# Mutating a minibinder against a Chryseobacterium peptidase

Target, a peptidase from Chryseobacterium (possibly a single domain of it): MTKINITAKIEKNGESFLFYINIFNISEETLKFNLSNNTGGLARETIHLYDKNKNRLNKGVSYMTPINNVTSLTSIETGESTQVILKANLEEIENDLFLEFKGANFNVKKDKTYYFQIEYLDTKSDMIPFNID

Starting binder: MNPNEREFEVTVNGKIYYFFFYRDGNKVIVTVKDEKGNIVMIATAPLESDSIAEFDKVVRRMLLYIVRLLSR

A model of the two together, with the target as the first chain:
Amino acid sequence: MTKINITAKIEKNGESFLFYINIFNISEETLKFNLSNNTGGLARETIHLYDKNKNRLNKGVSYMTPINNVTSLTSIETGESTQVILKANLEEIENDLFLEFKGANFNVKKDKTYYFQIEYLDTKSDMIPFNID
Amino acid sequence: MNPNEREFEVTVNGKIYYFFFYRDGNKVIVTVKDEKGNIVMIATAPLESDSIAEFDKVVRRMLLYIVRLLSR
């Protein structure tokens, strides 16, 4: 049975948020992943947000750009980890506020608490709280 | 006109893009093509009801958002 663990840490920098995602290989074999968000596909497929009551938010707009970049596989040896950083910015569109990742956005409100979670290869991180100010 | 489809030609920073929106179940899907017919973006957004008003609302929101992305 192949297994990974996923942890996340959030840093806020003004209207920008950095989501540091660590993926640990806890299996006995080398694992290979495409962990690039160049097309927006990683964020689109893996990010979950929850409100303060832990209800899952629907994504507002999800997208991919068909960029013909070289696919870069990341190898993770047994007992090793790798880090992915996803950036989001607050964007206002008409009267709505969005937390925008490349590939997905979420309708959010000021002065509210949300939870961030990553799900990758059927493995979920903990829900990590953060605030929109 | 098909009530489940919308098409737009939009100029952003001097470049022409073609948007094709359609309903797929409880989602709107859009394909965005450049002047040469290359797909430059595919996007989806959820629908909260079956009404045409909801469809048009989501189409407008997606259009405004994608135009912003293309203008960067």
């Amino acid at each position: 049975m192949t297994k990974i663990n996923i942890t996340a840490k959030i840093e806020k920098n003004g209207e920008s948020f950095l989501f540091y995602i660590n993926i640990f290989n806890i299996s006995e074999e080398t694992l290979k992943f495409n962990l690039s968000n160049n097309t927006g596909g990683l964020a689109r497929e893996t990010i979950h947000l929850y409100d303060k009551n832990k209800n899952r938010l629907n994504k507002g707009v999800s997208y991919m750009t068909p960029i013909n970049n070289v696919t870069s596989l990341t190898s993770i040896e047994t007992g090793e980890s790798t880090q992915v950083i996803l950036k989001a910015n607050l964007e206002e569109i008409e009267n709505d506020l969005f937390l925008e990742f490349k590939g997905a956005n979420f309708n959010v409100k000021k002065d509210k608490t949300y939870y961030f979670q990553i799900e990758y290869l059927d493995t979920k991180s903990d829900m990590i709280p953060f605030n929109i100010d | 006109m098909n009530p489940n489809e919308r098409e737009f030609e939009v100029t952003v920073n001097g470049k022409i893009y073609y948007f094709f929106f359609y309903r797929d179940g409880n989602k709107v899907i859009v394909t965005v093509k450049d002047e040469k017919g290359n797909i430059v973006m595919i996007a989806t957004a959820p629908l909260e009801s079956d009404s045409i008003a909801e469809f048009d609302k989501v189409v407008r929101r997606m259009l405004l958002y994608i135009v912003r992305l293309l203008s960067r």

All structures and binding effects here are predictions from computer models, not measurements.

## 1. Y65F

Binder Y65, on the helix, rests against target V61, Y63, I93 and E100 and hydrogen-bonds to E100. What does removing its hydroxyl with Y65F do?

Result: The mutant is predicted to bind more tightly and becomes the working design, the one that further mutations build on and are compared with. F65 loses the hydrogen bond but keeps the packing and also reaches target N105. In this partly nonpolar patch, the bond may not repay the cost of stripping water from the hydroxyl.

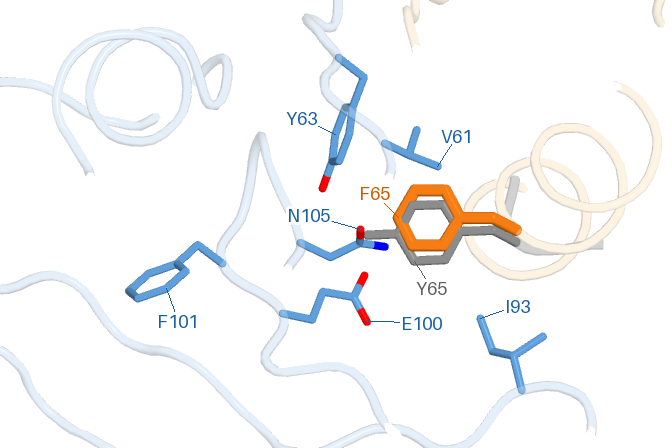
Y65F beside target V61, Y63, I93, E100, F101 and N105, with the old side chain gray, the new one orange and the target's residues blue. Throughout, dashed lines are the polar contacts of just the one model drawn; the discussion ignores those that don't recur across predictions.

## 2. I39V/M41I

Binder I39, in a loop, grazes target P66, while binder M41, on the fourth strand, lies against target Y63. How does I39V/M41I fare?

Result: Predicted binding is tighter, and both mutations stay. V39 still grazes target P66, and I41 makes only light contact along target Y63, M64, T65 and P66, so the contacts do not explain the gain. Isoleucine's preference for strands may help, but neither mutation is isolated.

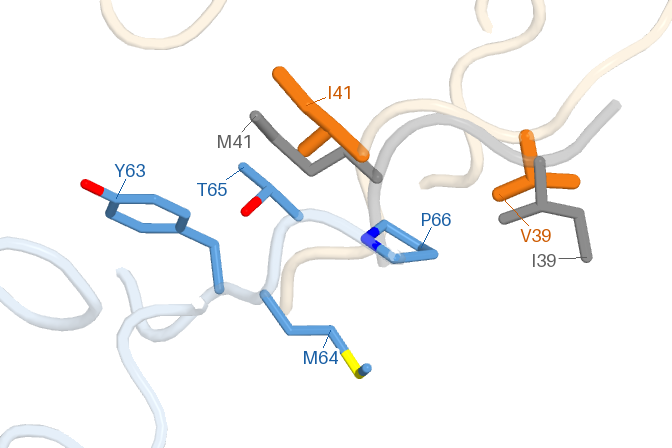
M41I and I39V near target Y63, M64, T65 and P66.

## 3. A43V

Binder A43 touches target Y63 and sits between binder I42 and T44, whose backbones hydrogen-bond to target M64 and S62. What happens with the larger side chain of A43V?

Result: This design is predicted to bind far more weakly, and A43 stays. The model finds no reliable placement for the binder. The paired strands probably leave too little room for valine's extra methyl groups.

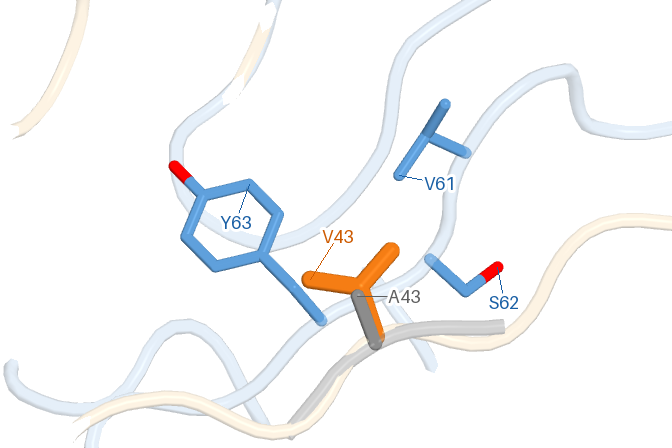
A43V laid onto the earlier design's pose, with target V61, S62 and Y63.

## 4. I66F

Binder I66, on the helix, has no consistent contact with the target. What does an aromatic ring, I66F, do here?

Result: The binder is predicted to bind more tightly, so F66 joins the working design. The ring meets target V61 and Y63, although binder L64 loses its contact with target I93. Phenylalanine likely covers nonpolar surface that isoleucine cannot reach.

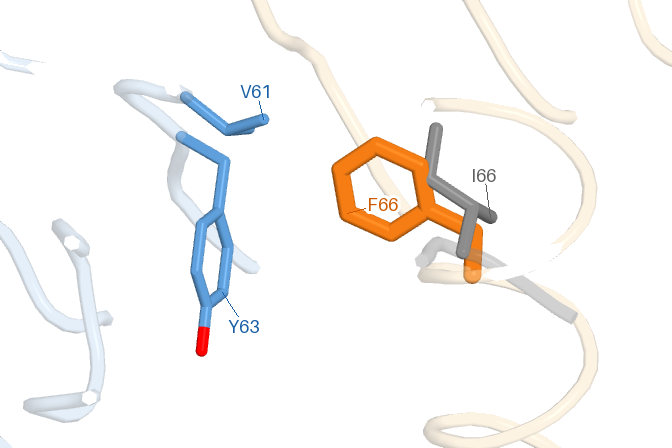
I66F with target V61 and Y63.

## 5. I42E/R60E

Binder I42 pairs its backbone with target M64 and leans on target P66. Binder R60, on the helix, forms a salt bridge with target E94. What follows from I42E/R60E?

Result: Much weaker binding is predicted, with no dependable pose, and neither mutation is kept. E60 would face a like charge at target E94, and E42 would put a charge beside nonpolar target residues. This design alone cannot separate the two effects.

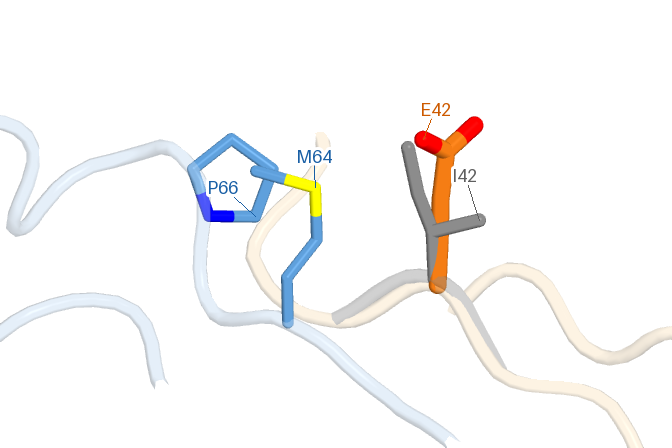
I42E laid onto the earlier design's pose, with target M64 and P66.

## 6. A43G

Binder A43 sets its methyl group against target Y63. What if A43G takes that group away?

Result: The glycine version is predicted to bind more tightly and becomes the working design. G43 only brushes target S62 and Y63, and binder F65 loses contact with target E100. Glycine outperforms alanine, which far outperforms valine, suggesting that the strands fit best with little bulk here.

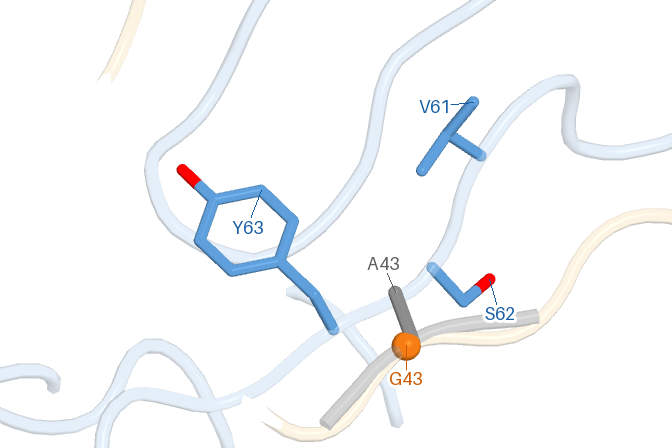
A43G next to target V61, S62 and Y63.

## 7. R23K/L64K

Binder R23, on the second strand, makes no lasting target contact, and binder L64, on the helix, lies against target E94. How does R23K/L64K compare?

Result: The design is predicted to bind about as tightly as before and is not adopted. K64 forms a salt bridge with target E94, while K23 stays out of the interface. An exposed ion pair competes with water and may be worth no more than the leucine contact it replaces.

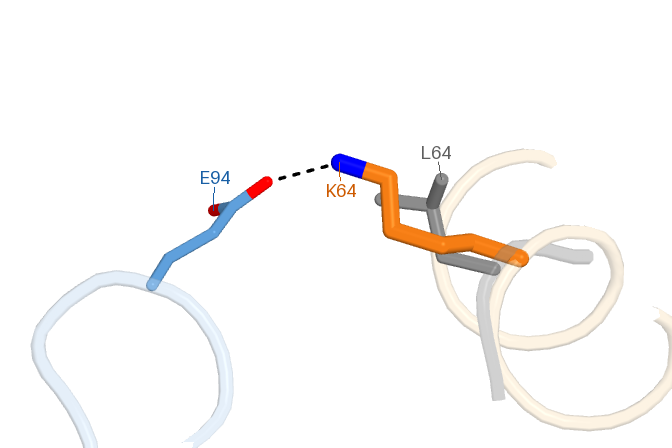
L64K with target E94.

## 8. F66M

The ring of binder F66 rests on target V61 and Y63. What is the effect of F66M, a flexible nonpolar replacement?

Result: With methionine, the binder is predicted to bind more weakly, so F66 remains. M66 only skims those target residues. Binder I41 gains contact with target Y63 and binder F65 with target E100, but these apparently do not make up for the broad, rigid ring.

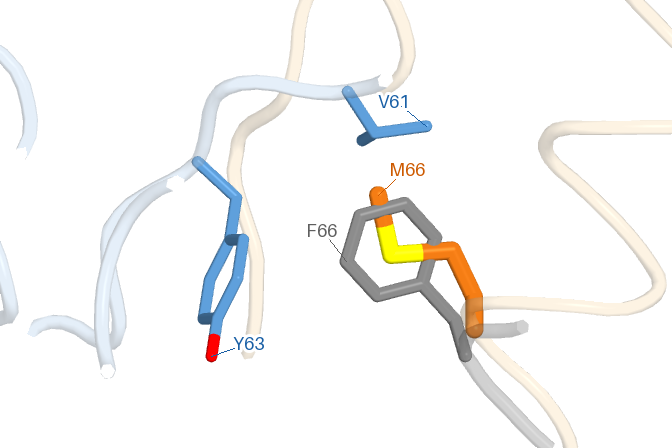
F66M beside target V61 and Y63.

## 9. D24E/V28A/N38R/L69Q

Binder D24 and V28, on strands, and N38, in a loop, have no regular target contact. Binder L69, on the helix, touches target Y63. What does D24E/V28A/N38R/L69Q do?

Result: Together they are predicted to make the binder bind more tightly, and all are carried forward. R38 rests against target I67, Q69 lightly touches target Y63 and E100, and E24 and A28 stay out of the interface. Binder L64 regains target I93, and binder F65 regains target E100. The added packing may explain the gain, but no single mutation can be credited.

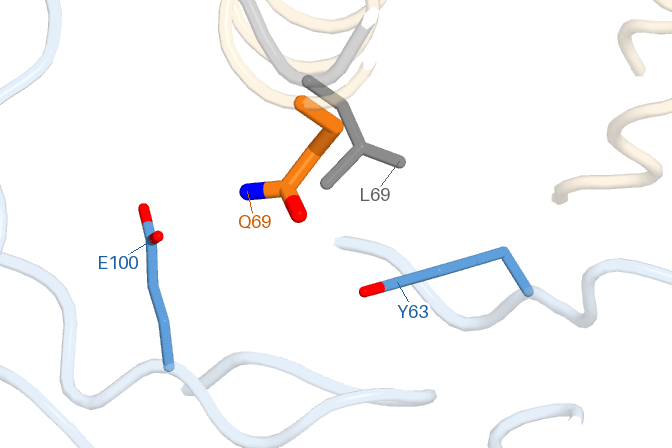
L69Q with target Y63 and E100.

## 10. P3K/K33R/V39I/F66I

Binder P3, in a loop, and K33, on the third strand, do not steadily touch the target. Binder V39 grazes target P66 and I67, and binder F66 covers target V61 and Y63. What comes of P3K/K33R/V39I/F66I?

Result: This combination is predicted to bind much more weakly and is dropped. I39 settles against target P66, but K3, R33 and I66 make no stable target contact. Binder F65 shifts from target Y63 toward F98 and N105, binder Q69 hydrogen-bonds to target Y63, and binder R68 loses its hold on target E92 and I93. Design 4 makes the missing ring a likely contributor, though the other mutations may share the cost.

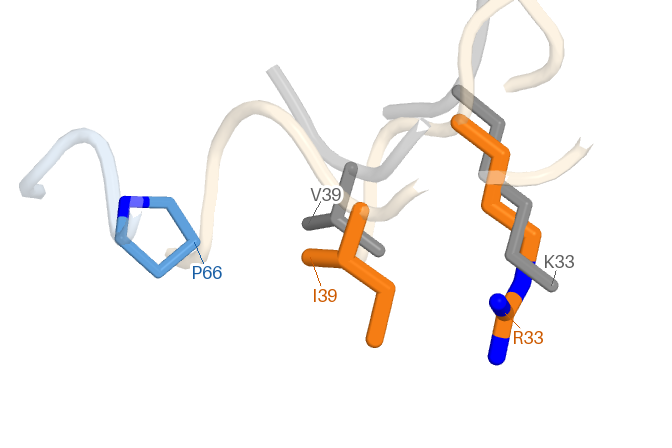
V39I and K33R, shown with target P66.

## 11. A45Q

Binder A45, on the fourth strand, sits against target V61. How does the longer, polar side chain of A45Q fare?

Result: Predicted binding is far weaker, and alanine stays. Q45 hydrogen-bonds to target N105 but gives up the contact with target V61, while binder R68 loses target I93. The site probably suits a small nonpolar group, and the new hydrogen bond does not compensate.

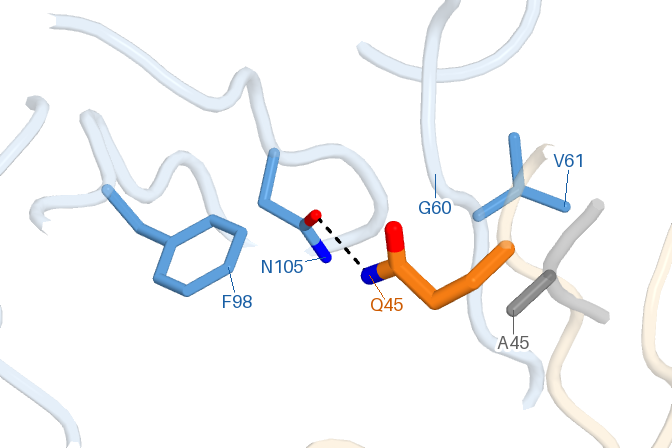
A45Q among target G60, V61, F98 and N105.

## 12. V40G

Binder V40, on the fourth strand, nestles against target I67. What happens when V40G removes the side chain?

Result: The mutant is predicted to bind more weakly, so the working design keeps V40. G40 only brushes target M64, T65, P66 and I67. Unlike at position 43, the side chain here seems to supply useful nonpolar contact, and glycine may also loosen the strand.

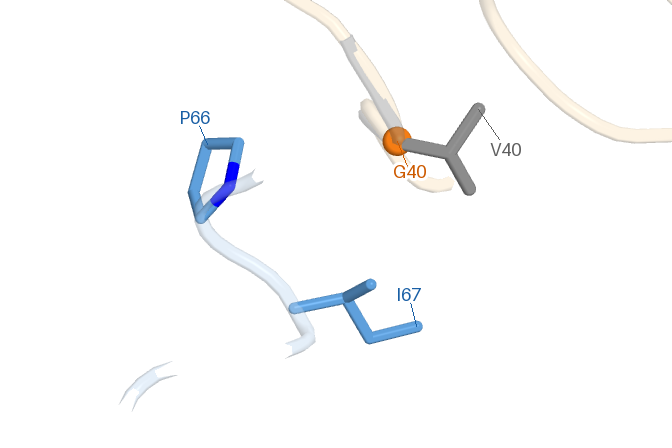
V40G near target P66 and I67.

## 13. R68S

Binder R68, on the helix, lies along target E91 and I93, forms salt bridges with target E91 and E100, and hydrogen-bonds to the backbone of target E92. What does R68S do?

Result: Serine is predicted to make the binder bind far more weakly and is rejected. No trustworthy pose emerges. Short and uncharged, serine presumably cannot bridge these acidic residues or supply arginine's packing.

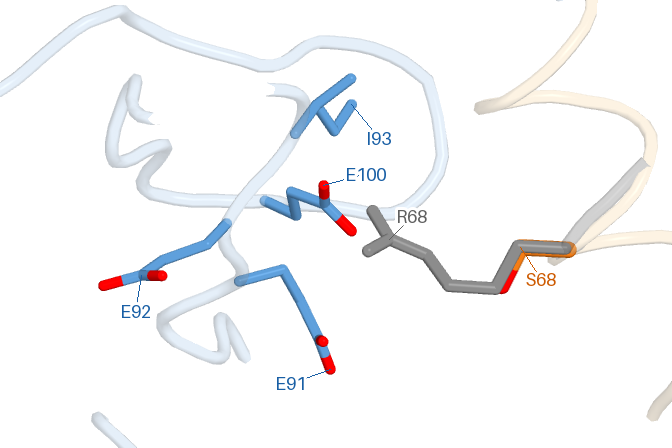
R68S laid onto the earlier design's pose, with target E91, E92, I93 and E100.

## 14. F65V

Binder F65 contacts target V61, Y63, I93 and E100. How does the smaller side chain of F65V compare?

Result: Predicted binding is essentially unchanged, and F65 is retained. V65 makes only glancing contact with target V61, I93, E100 and N105, and binder R68 loses target I93 and its salt bridge to target E100. The contacts do not explain why this costs so little, but a ring appears optional here.

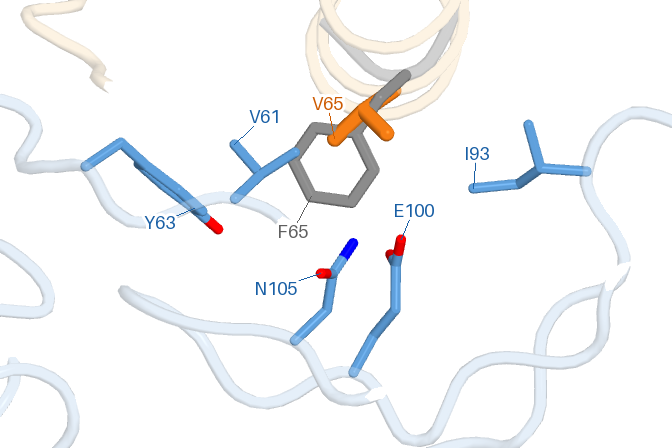
F65V with target V61, Y63, I93, E100 and N105.

## 15. R60E

Binder R60 lies against target E94 and forms a salt bridge with it. What does the charge reversal R60E do by itself?

Result: The design is predicted to bind much more weakly, with no reliable docking, and R60 stays. Attraction to target E94 probably turns into repulsion. This mutation could account for the loss in design 5, leaving the effect of I42E unknown.

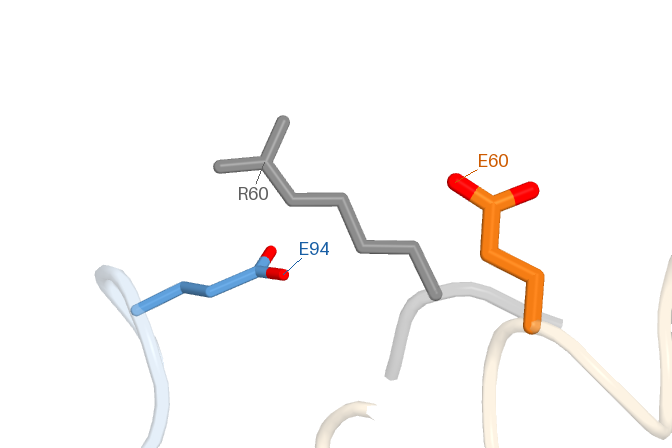
R60E with target E94.

## 16. V40A/I42F/F66M/R68H

Binder V40 touches target I67, and binder I42 pairs with target M64 and leans on P66. Binder F66 covers target V61 and Y63, while binder R68 engages target E91, E92, I93 and E100. What follows from V40A/I42F/F66M/R68H?

Result: The model predicts far weaker binding, and none is kept. A40 and M66 make only faint contacts. F42 keeps the backbone bond but rests on target M64 instead of P66, and H68 has just a hydrogen bond to target E91. Binder V39, I41 and F65 gain some packing, while binder R61 loses its salt bridge to target D96. F66M is unfavorable alone, and designs 12 and 13 cast suspicion on positions 40 and 68, but the loss cannot be apportioned.

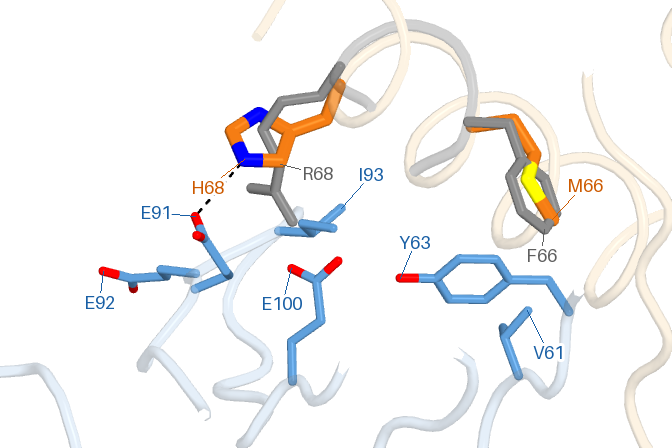
R68H and F66M with target V61, Y63, E91, E92, I93 and E100.

## 17. F65Y

Binder F65 sits against target V61, Y63, I93 and E100. With its surroundings changed since design 1, what does restoring the hydroxyl through F65Y do?

Result: Tyrosine is predicted to bind more weakly, so phenylalanine stays. Y65 keeps the packing and hydrogen-bonds to target E100, but binder R61 loses its salt bridge to target D96 and binder L64 loses target I93 and E94. As in design 1, the hydroxyl seems to cost more than it returns, here perhaps by nudging the helix.

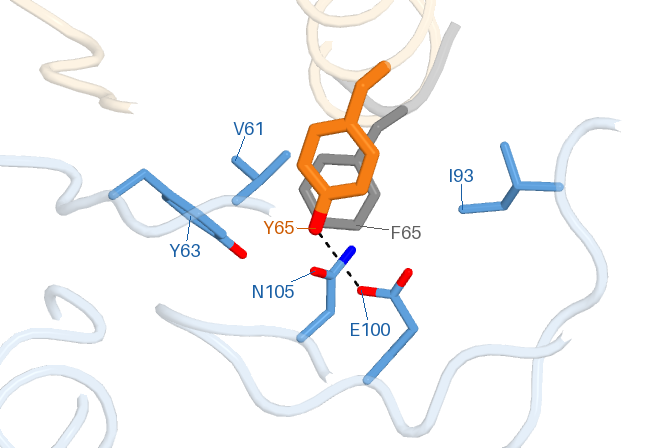
F65Y with target V61, Y63, I93, E100 and N105.

## What does this target want from a binder?

Design 9 is the best overall and is predicted to bind far more tightly than the starting binder. It carries D24E/V28A/N38R/I39V/M41I/A43G/Y65F/I66F/L69Q.

Final binder: MNPNEREFEVTVNGKIYYFFFYREGNKAIVTVKDEKGRVVIIGTAPLESDSIAEFDKVVRRMLLFFVRQLSR

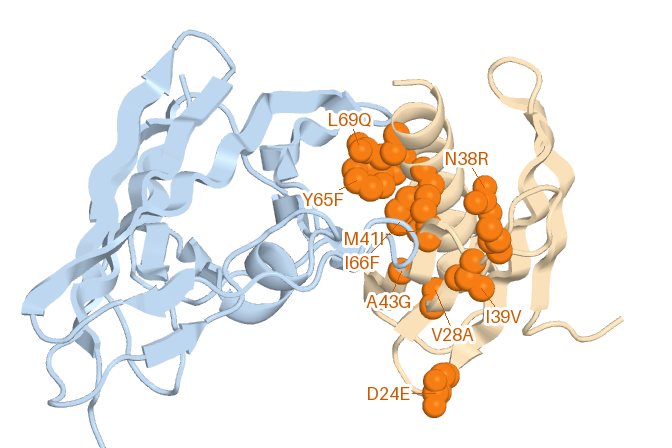
The whole final complex, with the target pale blue, the binder pale orange and the side chains that differ from the start as orange spheres.

The predictions favor a binder strand that pairs closely with the target's, through backbone bonds from binder I42 and T44 to target M64 and S62. Along it, they favor glycine at binder position 43, alanine at 45 against target V61, and valine at 40 against target I67, which binder R38 also touches.

On the helix, they favor phenylalanine at binder position 66, over target V61 and Y63, and a nonpolar residue at 65, where phenylalanine and valine fare alike. Positive charges meet the target's acidic residues: binder R60 pairs with target E94, and binder R68 with target E91 and E100. Binder R61 and R72 add salt bridges to target D96 and E91, though neither is tested by mutation.

The predictions argue against bulk at binder position 43, glutamine at 45, glycine at 40, an acid at 60, and giving up the ring at 66 or the arginine at 68. They also caution against trusting an extra polar contact, since Q45, Y65 and K64 each form one in designs with no predicted gain in binding.